# Antibody substitutions at the surface of the VasD lipoprotein

The target is the type VI secretion lipoprotein VasD from Rubellimicrobium mesophilum, possibly a single domain of it. An antibody Fv covers a site made of a short helical stretch, the loop after it and the neighboring strands.

Target sequence: MNPGSDGADRPLTLTVLQLRATGAFEGADFFALQAPETALGGDLVSATQVTLAPGASASTTIPLDPATTALGILGGFRDPAGKAFRVVTPVTPGESANLAVAVTASGVAVSAA

Starting Fv: VH: EVQLVQSGAEVKKPGASVKVSCKASGYTGGLLSSYWVRQAPGQGLEWIGEINLMNGNTNFNEKFKSRATLTVDTSTSTAYLELSSLRSEDTAVYYCARGVQMAYWGQGTLVTVSS VL: DIQMTQSPSSLSASVGDRVTITCKASQNIRFSLAWFQQKPGKAPKGLIRSADLLQSGVPSRFSGSGSGTDFTLTISSLQPEDFATYYCQQRSGYTLTFGQGTKVEIK

The predicted pose of the binder on its target:
């Protein structure tokens, strides 16, 4: 679900950003978020990247920093036009969470698993 | 854990170029950008620039913008700094760093520029 | 550019002393500040990120505080391995600037 300008599906990198504040993440456009450290500064606690081959799925476990109040999930789409390239979900510091991240033609979405 | 290993020391003449490599090994999932910093003898730390590991976009300290080139080879997890038109004041230890707010650093590469 | 000014540029202290190093930014950087430790001949090591978040493996005697323009690194009880040069570093927007460093020496 990551077609380029030629229409061919390409690998997609999902970036899971641990955030202590969400305003900069929610206010930035797709291109600013391609440099998350610049766009988010100290709001960014840590980052984890997962690369998905076309049609593949992946599972990963990420240690949650105590300072983290939300996760920002960013899709590294070749063509972000008309897609939900980011989603934010609150987390409770110190608690485990199971999340499912779906990638479709409409972009990224997150739900409780 | 992430380990960053840099290429060995270099001795160059003024006007030459140098290319320093920085290979990452271990878990790399949180490495968004590769940073380059130098330290002249007896001096503080000076940021040169950075390159985004996903898309290749660069951001430079203006002082170095015309002479520095940053590249990345994702297949080998190796970042490169090339600095051209070297002068004696470019003598320094060159460091690479990665991770949010430069959490991981390489061991440094001494570049000596002398006639 | 955002200028970062550290104070003092050097200090002498005894083991067990409480040490405070300050860093002042020329404009508001919120909490986009990190602290690094560097021993002679070694690469810098991260201590604090985001003004007050302790890096993994860093002893709890190190702490950071501040936001906006005024920031502090505190070592609550100085140990022999803490004699080093300390740098603050800002990352607000497209520039990245280090302070000039503070050398902590044995009295």

Heavy- and light-chain residues carry the prefixes H: and L:, and target residues have none. Numbering is sequential along each chain and follows no antibody scheme. All structures and effects described here come from computational prediction, and none is measured.

At the start, the heavy chain covers Q34, P36 and E37 in the helical stretch and reaches the strand around S46 to Q49. The light chain meets T38, the loop from G41 to D43, and R20, V45, D65 and A67. Each variant is built on, and compared with, the best design so far.

## H:M54->S, L:R91->Y and L:Y94->H

These substitutions leave predicted binding about the same. In CDR-H2, serine gives up the packing of H:M54 on T13 and Q49. In CDR-L3, L:Y91 trades the arginine's hydrogen bond to T38 for packing on G41 and G42, while L:H94 only grazes T38, where tyrosine rests against it. Either the lost contacts matter little or the new packing offsets them. The starting design stays.

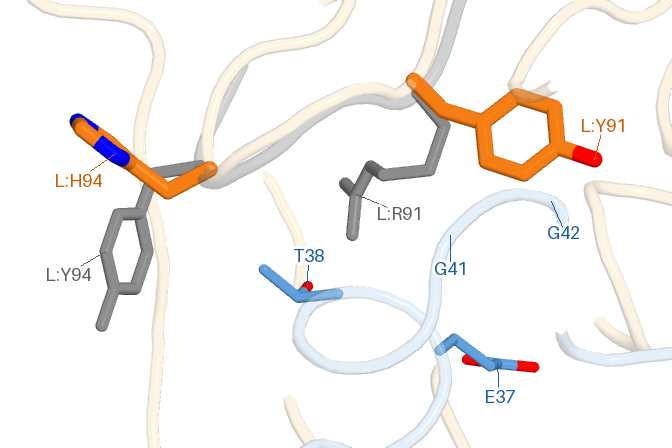
L:R91->Y and L:Y94->H near E37, T38, G41 and G42, with old side chains in gray, new ones in orange and target residues in blue. Dashes in these pictures mark polar contacts in a single prediction; the text counts only contacts that most of the models share.

## H:G29->V and H:S33->F

Computed binding goes down with this CDR-H1 pair. In the starting design, H:G29 lies at the fringe of A47 and Q49, and H:S33 hydrogen-bonds to E37. Phenylalanine cannot make that bond, and both replacements add bulk. Crowding is plausible, but the variant has no reliable pose to confirm it, and it is dropped.

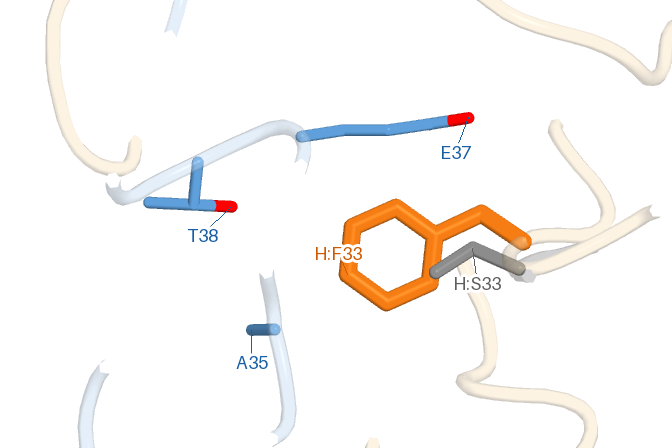
H:S33->F with target residues A35, E37 and T38.

## L:S32->N and L:S50->W

Predicted binding is weaker. Both original serines, in CDR-L1 and CDR-L2, hydrogen-bond to the backbone of G42, and L:S32 also lies against G41. Glycines let a partner come very close, so larger side chains may not fit here. The model cannot place this variant with confidence, which leaves that explanation untested. Both serines stay.

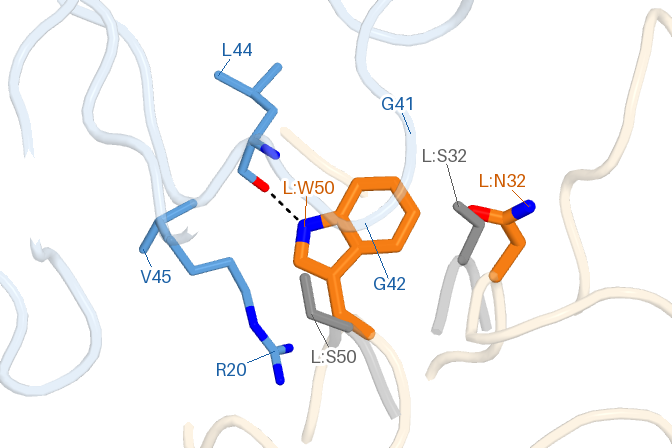
L:S50->W and L:S32->N beside R20, G41, G42, L44 and V45.

## H:Y35->R, L:F31->Y and L:S50->F

Predicted affinity falls. H:R35 replaces the tyrosine's hydrogen bond and packing on E37 with a salt bridge, and L:Y31 keeps its packing while adding a hydrogen bond to D43. L:F50 retains its backbone bond to R20 and spreads over G42, L44 and V45, but loses the hydrogen bond to G42.

Elsewhere, H:S33 lets go of E37 and H:M54 of Q49. The new contacts apparently do not repay the disturbance to the old ones, and none of the substitutions is kept.

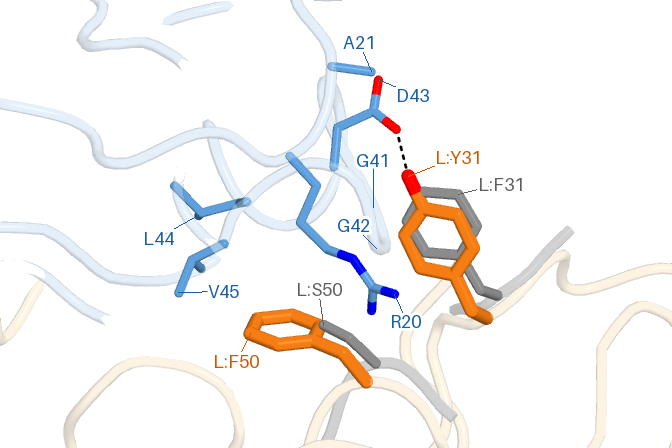
L:S50->F and L:F31->Y with R20, A21 and the stretch from G41 to V45.

## H:Y35->D and H:V100->M

This pair also gives weaker predicted binding. H:D35 has no lasting target contact, and it puts a negative charge where tyrosine bonds to the acidic E37. In CDR-H3, H:M100 keeps the valine's packing on L44 and S46 and extends to E37.

H:L32 also loses A47, H:M54 loses Q49, and the salt bridge from L:R49 to D65 disappears. Removing a partner of E37 is a likely cost, although methionine could contribute. The starting design remains the best so far.

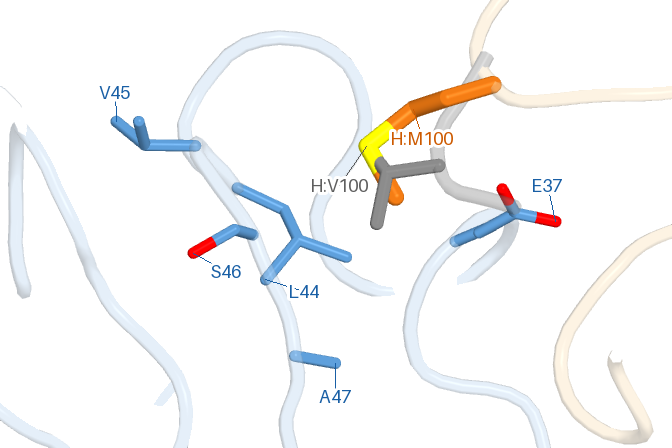
H:V100->M near E37, L44, V45, S46 and A47.

## H:G29->A and H:S33->V

Computed binding is essentially unchanged. H:A29 brushes A47 and Q49 just as glycine does. H:V33 packs against E37 in place of the serine's hydrogen bond, while H:L32 loses its packing on E37 and A47. That hydrogen bond therefore seems dispensable, and these positions appear to accept modest increases in size. With no gain, the variant is set aside.

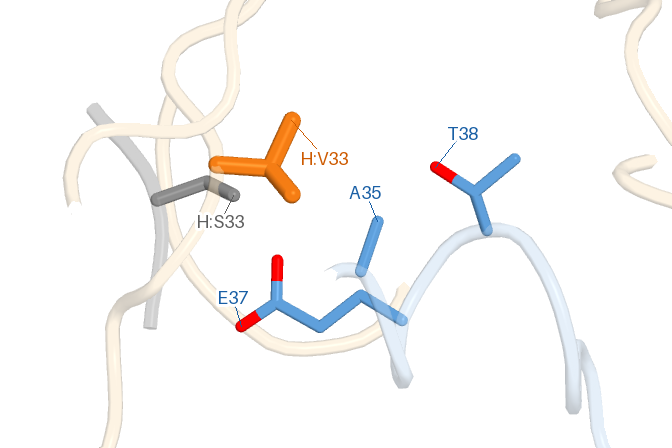
H:S33->V beside A35, E37 and T38.

## H:L32->E and L:R49->F

Predicted affinity falls sharply. H:L32 normally nestles among P36, E37, A47 and Q49, and glutamate would bring a like charge next to E37. The framework residue L:R49 hydrogen-bonds to the V45 backbone and pairs with D65, neither of which a phenyl ring can do. No dependable pose emerges, and either substitution could explain the loss. Neither is kept.

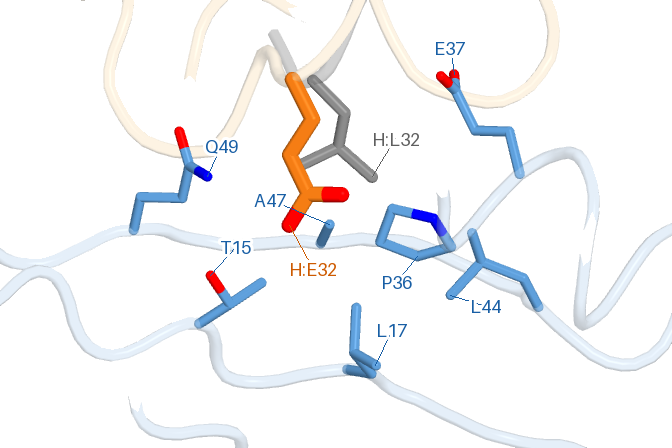
H:L32->E laid onto the earlier design's pose, with T15, L17, P36, E37, L44, A47 and Q49.

## H:Y27->N, H:S33->R and L:R91->Y

Predicted binding is much weaker. The variant removes the side chains that hydrogen-bond to E37 from H:S33 and to T38 from L:R91, and its pose is uncertain. L:R91->Y also appears in an earlier neutral variant, so suspicion leans toward the heavy chain. Arginine may be too large at H:33 despite its suitable charge, or H:Y27, which has no stable target contact, may support the shape of CDR-H1. The starting design stands.

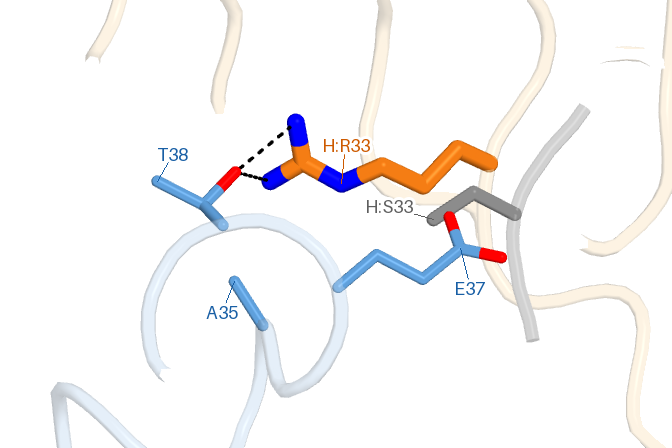
H:S33->R with A35, E37 and T38.

## H:L32->V, H:N55->M and L:S50->V

Computed binding goes down a long way. Valine is shorter than H:L32 and may not span the gap from P36 to Q49. The other substitutions remove the polar side chains of H:N55 and L:S50, which in the starting design hydrogen-bond to the backbones of Q34 and G42, respectively. Without a trustworthy pose, the loss cannot be apportioned, and the variant is discarded.

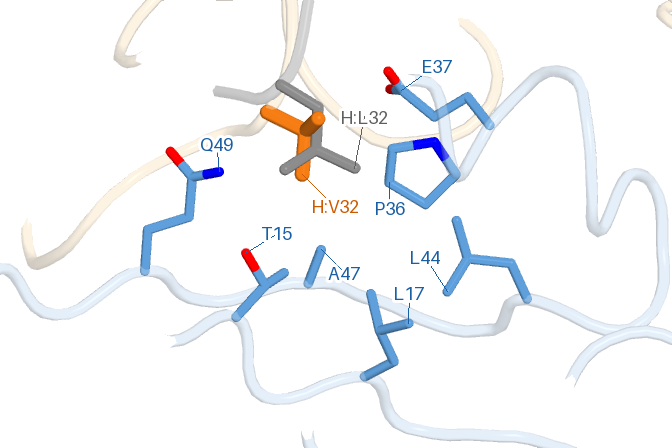
H:L32->V among T15, L17, P36, E37, L44, A47 and Q49.

## H:L32->H, L:F31->Y and L:D52->E

Here predicted affinity falls. H:H32 hydrogen-bonds to Q49 but gives up the leucine's broad packing. L:Y31 keeps R20 and loses G42 and D43, while L:E52 preserves the salt bridge to R20 and adds packing there. H:M54 leaves Q49. The lost packing probably outweighs the additions, and the original residues stay.

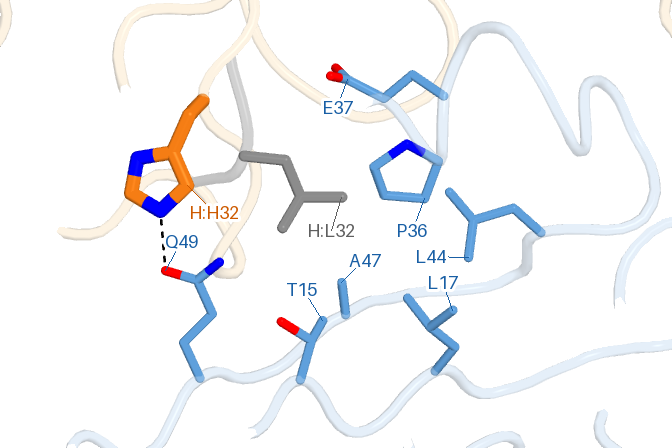
H:L32->H with T15, L17, P36, E37, L44, A47 and Q49.

## H:G99->A, L:F31->A and L:Y94->W

The predicted binding of this variant is weaker. H:A99, like glycine, hardly reaches E37. L:A31 only skims G42, whereas phenylalanine covers R20, G42 and D43. L:W94 is larger than tyrosine yet makes less contact with T38. Since the neutral variant with L:H94 also loosens that contact, losing the ring at L:31 is the likelier cause. The variant is not carried forward.

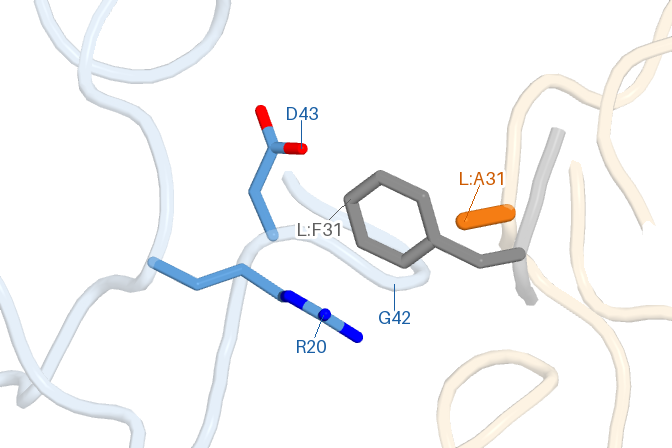
L:F31->A next to R20, G42 and D43.

## H:N52->F and H:G56->R

With this CDR-H2 pair, predicted affinity rises. H:F52 exchanges the asparagine's hydrogen bond to the Q34 backbone for packing on A35 and T38, whose methyl groups suit a nonpolar ring. H:M54 leaves Q49 and settles on Q34 and P36, while H:E50 comes close to the like-charged E37.

Closer packing on the helical stretch may explain the gain. H:R56, like the glycine before it, makes no persistent contact, though an indirect effect is possible. Both substitutions enter the best design so far.

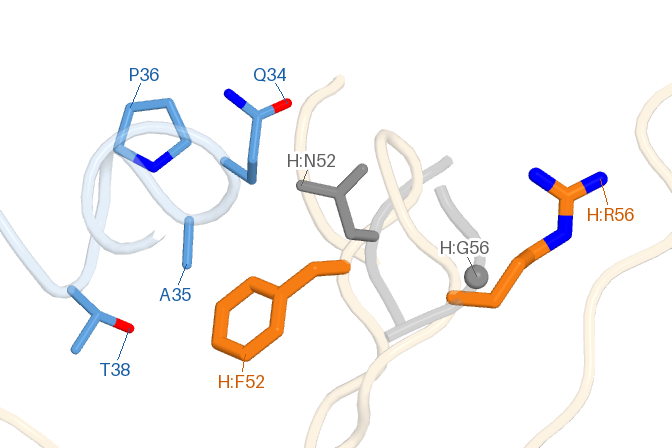
H:N52->F and H:G56->R with Q34, A35, P36 and T38.

## H:S34->V, L:L53->I and L:T95->R

Predicted binding is far stronger. The direct contacts do not explain why: L:I53 packs on V45 and A67 as leucine does, and neither H:34 nor L:95 steadily engages the target before or after.

Elsewhere, E37 gains a hydrogen bond from the H:L32 backbone and loses the one from H:S33. H:E50 now hydrogen-bonds to T38 and no longer sits close to E37. The substitutions may reseat the loops and relieve that repulsion, but none can be credited alone. All three are carried forward.

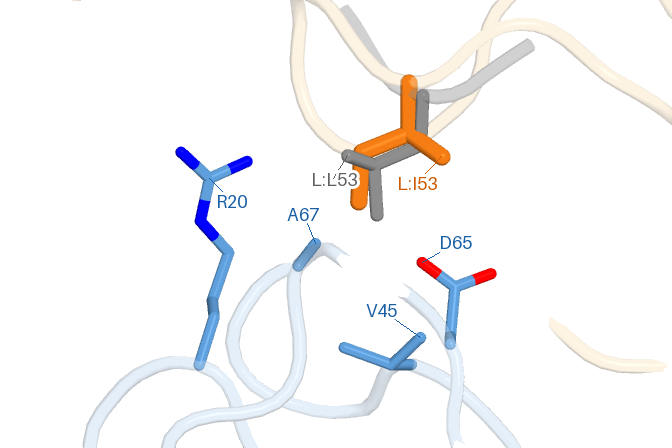
L:L53->I near R20, V45, D65 and A67.

## H:F52->M and L:D52->W

Computed binding goes down steeply. H:M52 still packs on A35, as phenylalanine does, but L:W52 only leans on R20, where aspartate forms a salt bridge. CDR-H1 also rearranges: H:L32 loses P36, Q49 and its backbone bond to E37, while H:L31 picks up Q49 and H:S33 bonds to E37. The missing charge pair and the shift at H:L32 are both plausible causes. The best design so far is unchanged.

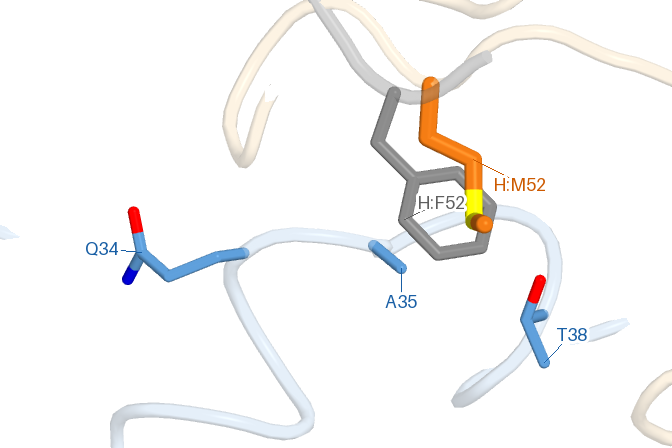
H:F52->M beside Q34, A35 and T38.

## H:E50->K and L:Y94->F

The result is a large fall in predicted affinity. H:K50 still hydrogen-bonds to T38, and L:F94 still packs on it. However, L:R91 loses its hold on T38, and E37 bonds to H:S33 in place of the H:L32 backbone. Reversing the charge at H:50 may unsettle L:R91, though the missing tyrosine hydroxyl could also matter. Neither substitution is kept.

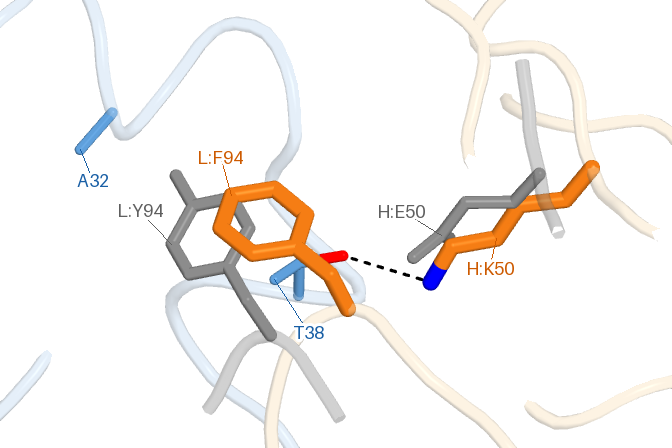
L:Y94->F and H:E50->K with A32 and T38.

## The best design and what the target wants

The best design overall carries H:S34->V, H:N52->F, H:G56->R, L:L53->I and L:T95->R. Its predicted binding is far stronger than that of the start, and its interface is modelled with confidence.

Final Fv: VH: EVQLVQSGAEVKKPGASVKVSCKASGYTGGLLSVYWVRQAPGQGLEWIGEIFLMNRNTNFNEKFKSRATLTVDTSTSTAYLELSSLRSEDTAVYYCARGVQMAYWGQGTLVTVSS VL: DIQMTQSPSSLSASVGDRVTITCKASQNIRFSLAWFQQKPGKAPKGLIRSADILQSGVPSRFSGSGSGTDFTLTISSLQPEDFATYYCQQRSGYRLTFGQGTKVEIK

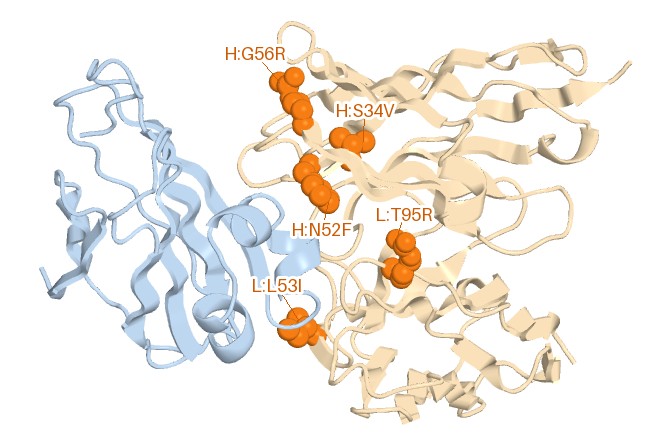
The whole final complex, with the target in pale blue, the binder in pale orange and side chains that differ from the start as orange spheres.

Every variant combines substitutions, so preferences at single positions remain inferences. Along the helical stretch, the predictions favor nonpolar packing: leucine at H:32 between P36 and Q49, with H:F52 on A35 and H:M54 on Q34 and P36. Polar partners complete this side, with H:Y35 and the H:L32 backbone bonding to E37, and H:E50 and L:R91 to T38. The favored design also includes H:V34, H:R56 and L:R95, which have no steady target contacts.

On the light-chain side, the predictions favor small serines at L:32 and L:50 against G42, phenylalanine at L:31, and an acid at L:52 facing R20. L:R49 pairs with D65, and L:R30, which is never varied, pairs with D43. Branched nonpolar residues at L:53 and H:100 cover V45 and L44.

Variants with weaker predicted binding suggest avoiding bulk at H:33 and L:50, polar or shorter residues at H:32, charge at H:35, lysine at H:50, and loss of the salt bridges to R20 and D65. Overall, the predictions favor keeping the close fit to the target's loop while improving the packing and charge arrangement around its helical stretch.